Interviewer: The target is a TrmB transcriptional regulator from Chloroflexota: MDTTRYPSDSPAGIILRYLQRHARATVKELADLIGVSTTAVRDHLVHLQAEGMVEVTSERSGPGRPRLVYSLSEKAQKSFPKQYDRLISTLLRELIELEGEGKVEQLLDRVSQRLASEYADRMAGSDVAARLNELRALLEQRGVPAEIDPEGDVLRLFACPYYDVAADYPEVCSMERRMIEYVLGEKLVLEDTIRAGAHNCRFVLRPQDIPLTMTPPAADPTTEV

The starting nanobody, numbered sequentially along its chain, is: QVQLQESGGGVVGPGGSLRLACAFSGRTFSDYSMAWFRQTPGEERDFVAAIGQDGSRTSYGDFVEGRFTITRDNAKNTVNLQMNFLKPEDTADYYCAAGDGFTLEGYMDYWGQGTQVTVSS

The two are predicted to dock like this:
């Protein structure tokens, strides 16, 4: 649950947490729980229902008034805190202990390829520039603000979807760079990261080819690509 | 942009020791993982050792068998490879590399010029 919007000590937060534990409740049950009037509880439930957080069902057991029974909506169930960053960090730690860091890096490369295919399935562009623009748009839809420089050779991401994991496991930054490389079909250099304190993660398209079997001489600034 | 300069190579007898150093310049050193690779003529490049951005995690090629130690000094912008109990099969050109991966050669973006290590009887 979003504790900024529904603080745990607020009536709304108490109602939502109760419904999480007990699946359903009547107005009387919630009034007894919170220690307030049924009128006050109804006011809270009206607001929660209007925000799409609770659903109401009428239950009948014969002649007379039906009972109103409240439960969490699907939206509310999705609002509770996720522990994905902690789970992934713990998994990576255990995998490193069992298989070593080299094997985990290889595993993350396979993750890069799979994630890249999911992005590629949503793209139509046939060249790098078109695919870069499509990727930027998909990242924005995902909540990651992104920019492409005017020359089309630098992609900047202004949020890190893996921030809490990357703080302890910078391999996920490499995984993200490799994913983008697979999407674009082009080599990238990751020069700056939010993890390391920069304002954005900076991915530069193919700044220079360096032969694997030789070391190039020191770069002459007038000849840099 | 990033420049890497190796030093410390030379000729040593079997069982001897050498300390390689790599000076990093041009960008913020703490943004990069660092690695050493080696190559003998006509062979593929072999992974030797890698160290993560903050120095807390390291990896070594299987042939190292505890004989080498990689360290980094983020205040001096250097990475070092202490090589002990050297064998003739350790003879190679040793290359310093920088990137955001550290055991996969294809993800190293910058390479030094290399320094020759020769282990001879």
């Amino acid at each position: 649950m979003d504790t900024t919007r529904y603080p745990s000590d607020s009536p709304a937060g108490i109602i939502l947490r109760y419904l999480q534990r007990h699946a359903r409740a009547t107005v009387k049950e919630l009034a007894d729980l919170i220690g307030v009037s049924t009128t006050a509880v109804r006011d809270h439930l009206v607001h929660l229902q209007a925000e799409g957080m609770v659903e109401v069902t009428s239950e009948r057991s014969g002649p007379g008034r039906p009972r109103l029974v409240y439960s969490l909506s699907e939206k509310a169930q999705k609002s509770f805190p996720k522990q994905y960053d902690r789970l992934i960090s713990t998994l990576l730690r255990e995998l490193i202990e069992l298989e070593g860091e080299g094997k985990v890096e290889q595993l993350l490369d396979r993750v890069s390829q799979r994630l890249a295919s999911e992005y590629a399935d949503r793209m139509a562009g046939s060249d790098v520039a078109a695919r870069l623009n499509e990727l930027r748009a998909l990242l924005e839809q995902r909540g990651v603000p992104a920019e492409i420089d005017p020359e089309g050779d630098v992609l900047r991401l202004f949020a890190c979807p893996y921030y809490d994991v990357a703080a302890d496991y910078p391999e996920v930054c490499s995984m993200e760079r490799r994913m983008i490389e697979y999407v674009l079909g082009e080599k990238l250099v990751l020069e700056d990261t939010i993890r390391a304190g920069a304002h954005n993660c900076r991915f530069v398209l193919r700044p220079q080819d360096i032969p694997l079997t030789m070391t190039p001489p020191a770069a002459d600034p007038t000849t840099e690509v | 942009q990033v420049q890497l300069q190796e030093s410390g190579g030379g000729v040593v007898g079997p069982g001897g020791s050498l300390r390689l150093a790599c000076a990093f310049s041009g960008r913020t050193f703490s943004d990069y993982s660092m690695a050493w690779f080696r190559q003998t003529p006509g062979e593929e490049r072999d992974f030797v050792a890698a160290i993560g951005q903050d120095g807390s995690r390291t990896s070594y090629g299987d042939f190292v068998e505890g004989r080498f130690t990689i360290t980094r000094d983020n205040a001096k912008n250097t990475v070092n490879l202490q090589m002990n109990f050297l064998k003739p099969e350790d003879t190679a050109d040793y290359y310093c590399a920088a990137g955001d991966g550290f055991t996969l050669e294809g993800y190293m973006d910058y390479w030094g010029q290399g320094t020759q290590v020769t282990v001879s009887s």

All structures and binding changes here are computed predictions, not measurements.

Is the F102Y, E105D variant predicted to be the better binder?

Designer: No, it is predicted worse. In the binder's CDR3, F102 rests against target E171, while the binder's E105 has no steady partner. The variant cannot be placed reliably on the target, so contacts don't reveal which mutation hurts. The starting design remains the baseline.

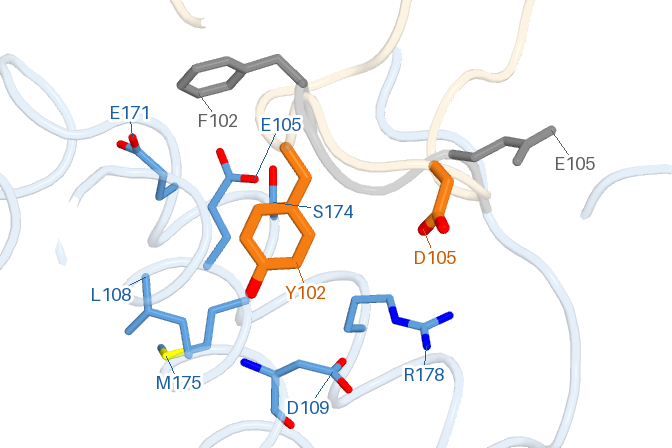
Binder mutations F102Y and E105D near target E105, E171 and R178, with old side chains gray, new ones orange and target residues blue. Only one of the repeated predictions is pictured each time, with dashes for its possible hydrogen bonds; a bond that most other predictions lack is treated as absent in the text.

Interviewer: What happens to binding when the binder carries G106D and D109W?

Designer: It probably improves. Binder G106 has no lasting contact, whereas aspartate forms a salt bridge with target R178 and a backbone hydrogen bond to K187. Further along CDR3, tryptophan gives up position 109's salt bridge to target K187 but spreads across R177, V189 and L190. The pose shifts, bringing binder Y107 against target E105 and S174 while some packing elsewhere goes. Charge pairing, broader packing or both could be responsible. Both mutations enter the baseline.

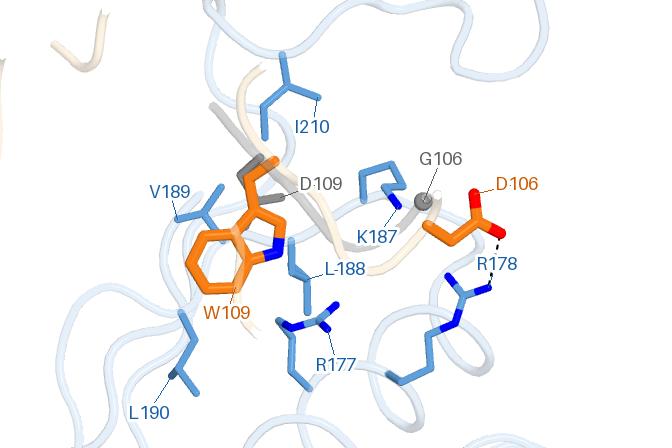
Binder G106D and D109W beside target R177, R178, K187, V189 and L190.

Interviewer: Does Y107E with W109F improve binding, or is it a liability?

Designer: It's a predicted liability. Binder Y107 lies against target E105, D109, S174 and R178, hydrogen bonding to that D109. Glutamate gains salt bridges to target R177 and R178 but loses much of this packing, and the pose shifts. Binder F109 keeps tryptophan's partners, so I suspect the missing ring at 107, though this step doesn't isolate it.

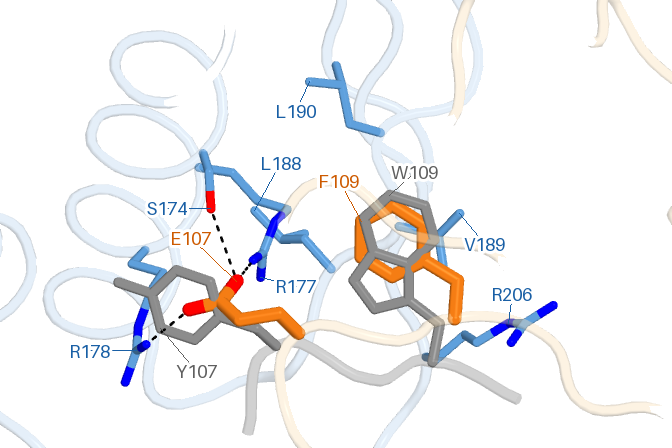
Binder Y107E and W109F with target S174, R177, R178 and V189.

Interviewer: Is the F102K variant predicted to bind better?

Designer: No, it is predicted far worse. In the baseline, binder F102 packs against target E101 and its backbone hydrogen bonds to target E105. Lysine leaves no dependable pose. Acidic neighbours might seem to invite a positive charge, but the flat aromatic surface apparently matters more.

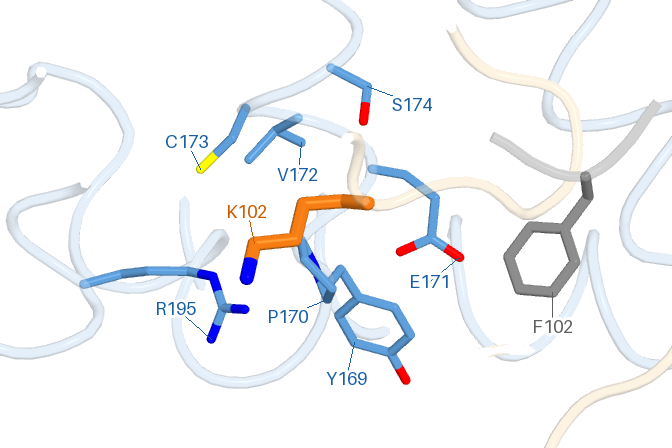
Binder F102K laid onto the baseline pose, near target P170, E171 and S174.

Interviewer: What happens to binding with S59R and Y110F?

Designer: It probably deteriorates sharply. Binder S59, in CDR2, only grazes target E101 and G102, while binder Y110 lies against target D209 and I210. The variant's placement is uncertain, so the contacts can't say whether the bulky arginine or the missing hydroxyl is to blame.

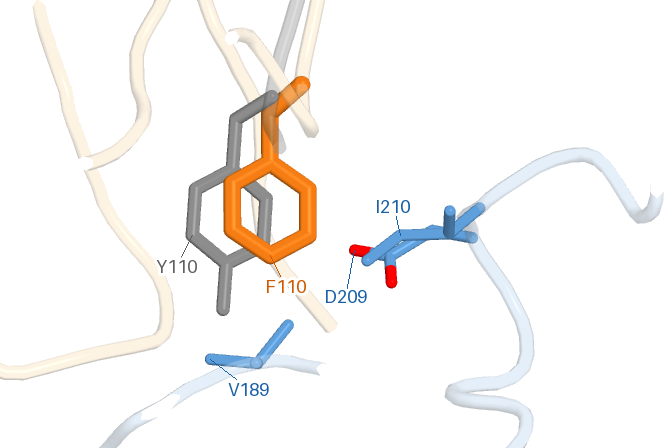
Binder Y110F with target V189, D209 and I210.

Interviewer: Does D106K help, or is it a liability?

Designer: It's a liability in the prediction. The binder's salt bridge to target R178 becomes a close approach between positive charges. Lysine does pair with target D109, but the pose shifts and binder Y107 loses its packing on that residue. This suggests that an acid suits position 106 better.

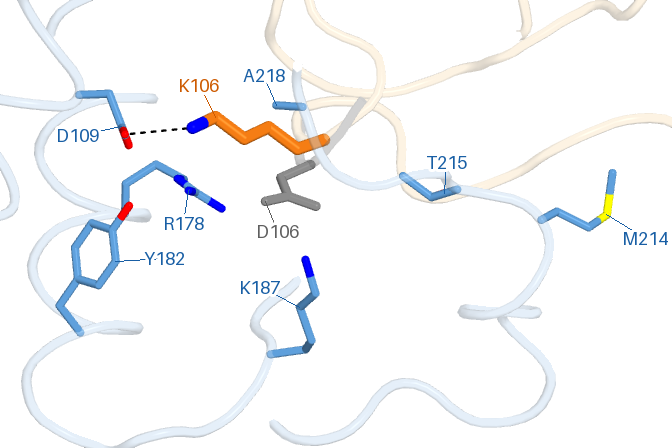
Binder D106K among target D109, R178 and K187.

Interviewer: Is R57Y predicted to make a better binder?

Designer: No, a far worse one is predicted. Binder R57 reaches from CDR2 to form salt bridges with target E101 and E171. Tyrosine has no charge to offer these glutamates, which may be why no convincing pose emerges.

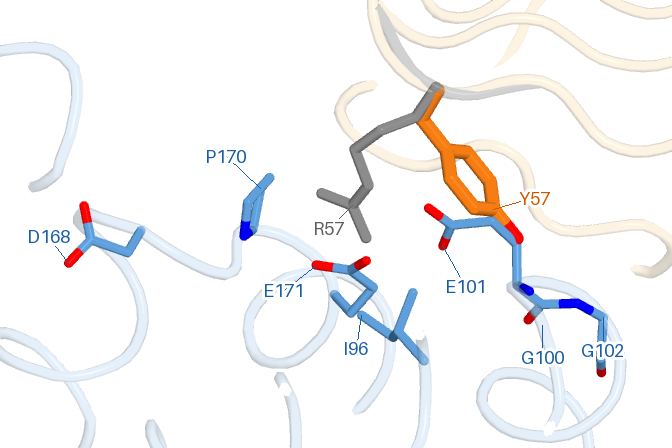
Binder R57Y laid onto the baseline pose, near target E101, D168 and E171.

Interviewer: What happens when the binder carries R27K, R57L and F102Y?

Designer: Binding probably weakens. Although the pose shifts, binder K27 in CDR1 keeps the salt bridge to target E191, and binder Y102 keeps phenylalanine's contacts. Leucine at 57, however, only brushes target E101 and E171. The lost salt bridges are the likeliest cause, consistent with the previous step, but the other mutations may contribute.

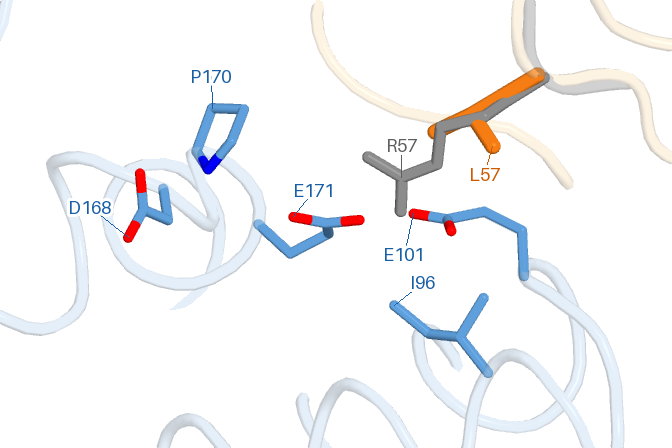
Binder R57L with target E101, D168 and E171.

Interviewer: Does the binder's E105R improve binding, or is it a liability?

Designer: Neither; it's predicted neutral. The binder's glutamate hardly reaches target M214 and T215, and arginine finds no steady partner. The pose shifts and binder D106 loses its backbone hydrogen bond to target K187, with little apparent cost. Position 105 seems peripheral, and the baseline keeps glutamate.

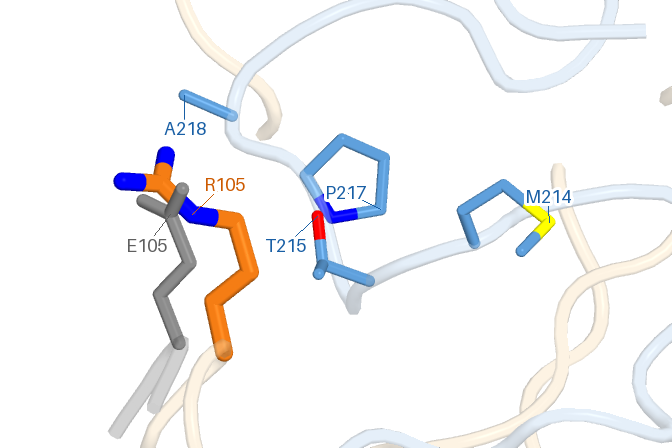
Binder E105R near target M214 and T215.

Interviewer: What happens to binding with Y32R, Y107F and W109D?

Designer: It probably improves greatly. In CDR1, binder Y32 has no stable contact, but arginine hydrogen bonds to the backbone of target L190 and E191. Binder F107 loses tyrosine's hydrogen bond to target D109, yet extends its packing to L108 and E171 and makes backbone hydrogen bonds to S174 and R177. The restored binder D109 forms a salt bridge with target R177 and a hydrogen bond to the L190 backbone.

As the pose shifts, binder D31 gains target R195 and A196, while binder R27 loses its bridge to target E191. No mutation earns the credit alone, and all three join the baseline.

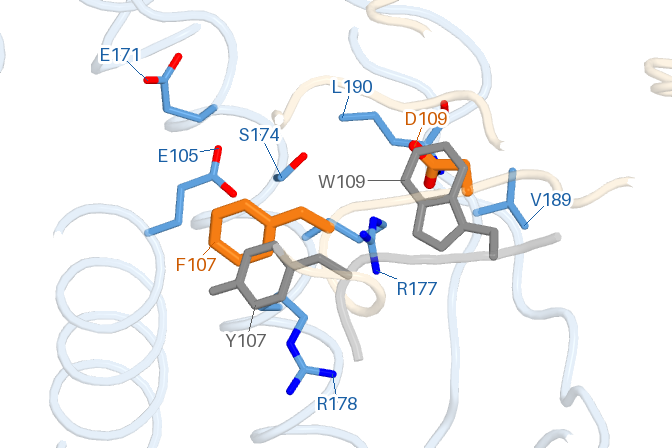
Binder Y107F and W109D with target E171, S174, R177, R178 and L190.

Interviewer: Does D109I with Y110L improve binding, or is it a liability?

Designer: It's predicted to be a severe liability. Binder I109 touches target L188 and V189, but cannot reproduce aspartate's salt bridge to R177 or its hydrogen bond to L190. Binder L110 still meets target V189, as tyrosine does. The nanobody adopts a different pose, perhaps because those polar bonds help position it.

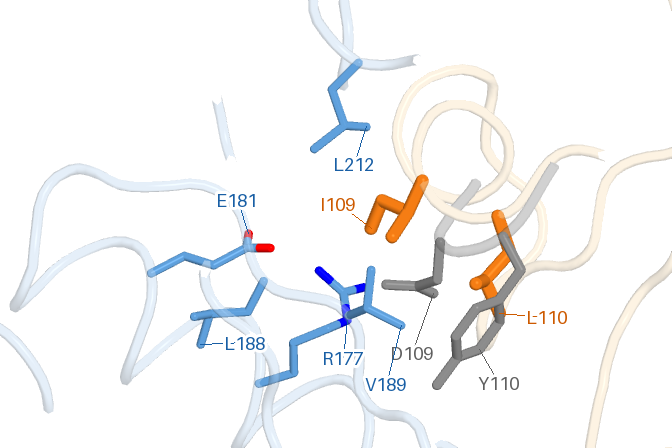
Binder D109I and Y110L near target R177, L188 and V189, with the old binder laid onto the new pose.

Interviewer: Is the D100F variant predicted to be the better binder?

Designer: Yes, it is predicted better. Binder D100, in CDR3, sits against target P170 and C173, with a salt bridge to R195 and a backbone hydrogen bond to E171. Phenylalanine gives up those bonds, keeps the packing, reaches target L190 and T193, and hydrogen bonds through its backbone to S174. The pose shifts, exchanging some neighbouring contacts. This largely nonpolar patch seems to reward a ring more than a charge. D100F goes into the baseline.

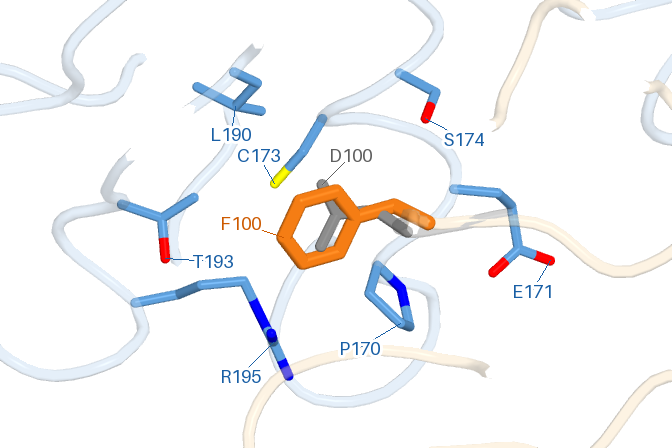
Binder D100F among target P170, C173, L190, T193 and R195.

Interviewer: What happens to binding with G101S, F107Y and Y110W?

Designer: It probably deteriorates, despite new contacts. Binder S101 hydrogen bonds to target E105, which glycine scarcely touches. Binder Y107 bonds to the backbone of target D109 and meets M175, and binder W110 adds target E191 to V189. However, the ring at 107 leaves target E105 and L108, and binder F100 loses its bond to target S174. The added hydroxyls may disturb a close fit, but the effects can't be separated.

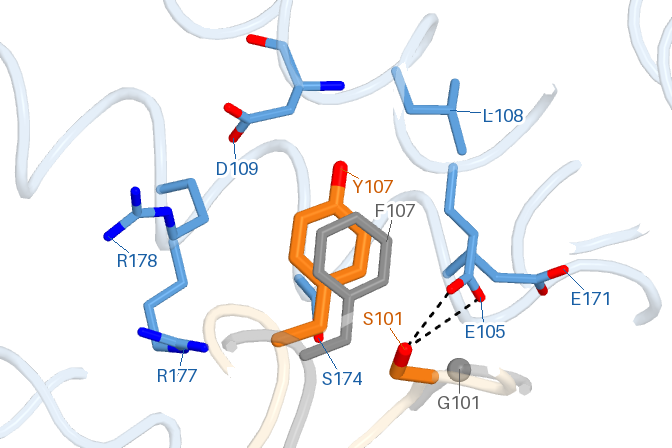
Binder G101S and F107Y with target E105, L108, D109 and S174.

Interviewer: Does T28I help or hurt?

Designer: Neither; predicted binding is about level. Binder T28, in CDR1, only skims target E191 and D192, and isoleucine makes no persistent contact. Binder D31 loses its backbone hydrogen bond to target R195 without an evident penalty. The baseline keeps threonine.

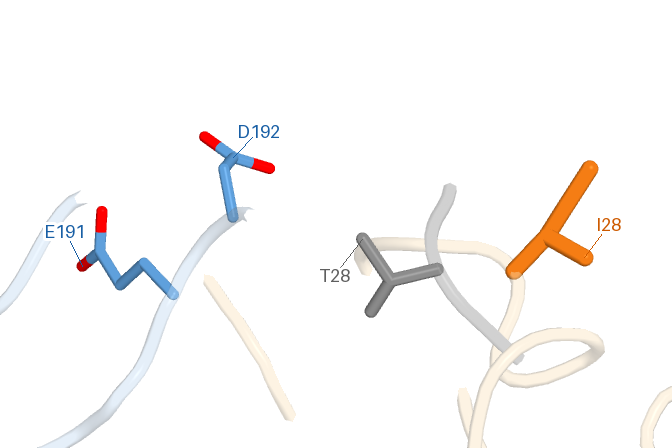
Binder T28I beside target E191 and D192.

Interviewer: Is the R32S, G101D variant predicted to bind better?

Designer: No, it is predicted far worse, with no trustworthy pose. Serine is probably too short to replace binder R32's bonds to the backbone of target L190 and E191. Aspartate at binder 101 would add bulk and negative charge beside target E105 and E171. Either could explain the loss, and neither is kept.

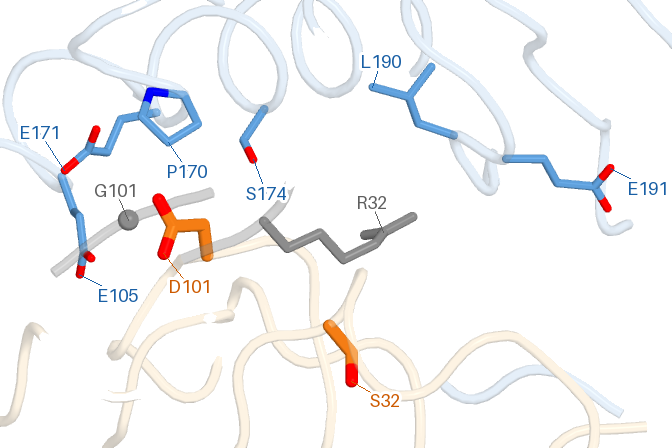
Binder R32S and G101D with target E105, E171, L190 and E191.

Interviewer: Which design comes out best overall?

Designer: The one carrying Y32R, D100F, G106D and Y107F, with position 109 back to its original aspartate. It is predicted to bind far better than the start, with a confidently modelled interface: QVQLQESGGGVVGPGGSLRLACAFSGRTFSDRSMAWFRQTPGEERDFVAAIGQDGSRTSYGDFVEGRFTITRDNAKNTVNLQMNFLKPEDTADYYCAAGFGFTLEDFMDYWGQGTQVTVSS

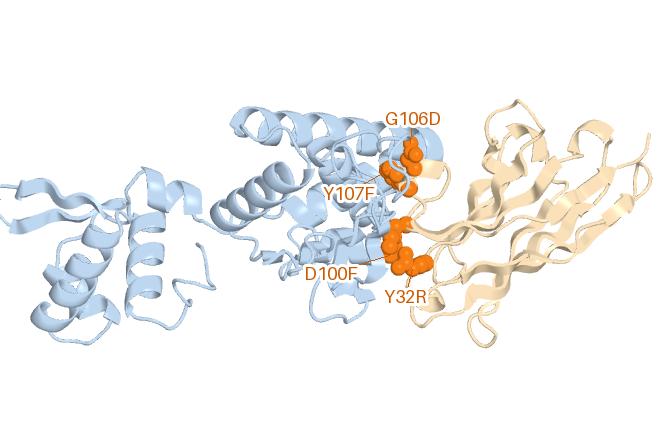
The final complex, with the target pale blue, the binder pale orange and side chains that differ from the start as orange spheres.

Interviewer: What does this target want from a binder?

Designer: The predictions favor an aromatic CDR3 flanked by matched charges. Binder F100 covers target P170, C173, L190 and T193, the only gain isolated by a single mutation. Binder F102 lies against target E101 and E171, and binder F107 against the helical surface around target L108, S174 and R178. Binder T103 and L104, never varied, hold target E105 through backbone hydrogen bonds.

Around that core, the predictions favor arginine at binder 57 for target E101 and E171, and aspartates at binder 106 and 109 for target R178, K187 and R177. A long hydrogen bond donor at binder 32 appears to suit the target backbone at L190 and E191.

They argue against lysine at binder 102 or 106 and against removing the charge at 57. Less certainly, since these mutations come in combinations, they discourage enlarging binder G101, shortening R32, making F107 more polar or putting isoleucine at 109. The mutations tried at binder 28, and at 105 alone, offer little. A new salt bridge or hydrogen bond doesn't guarantee better predicted binding, especially when it costs aromatic packing.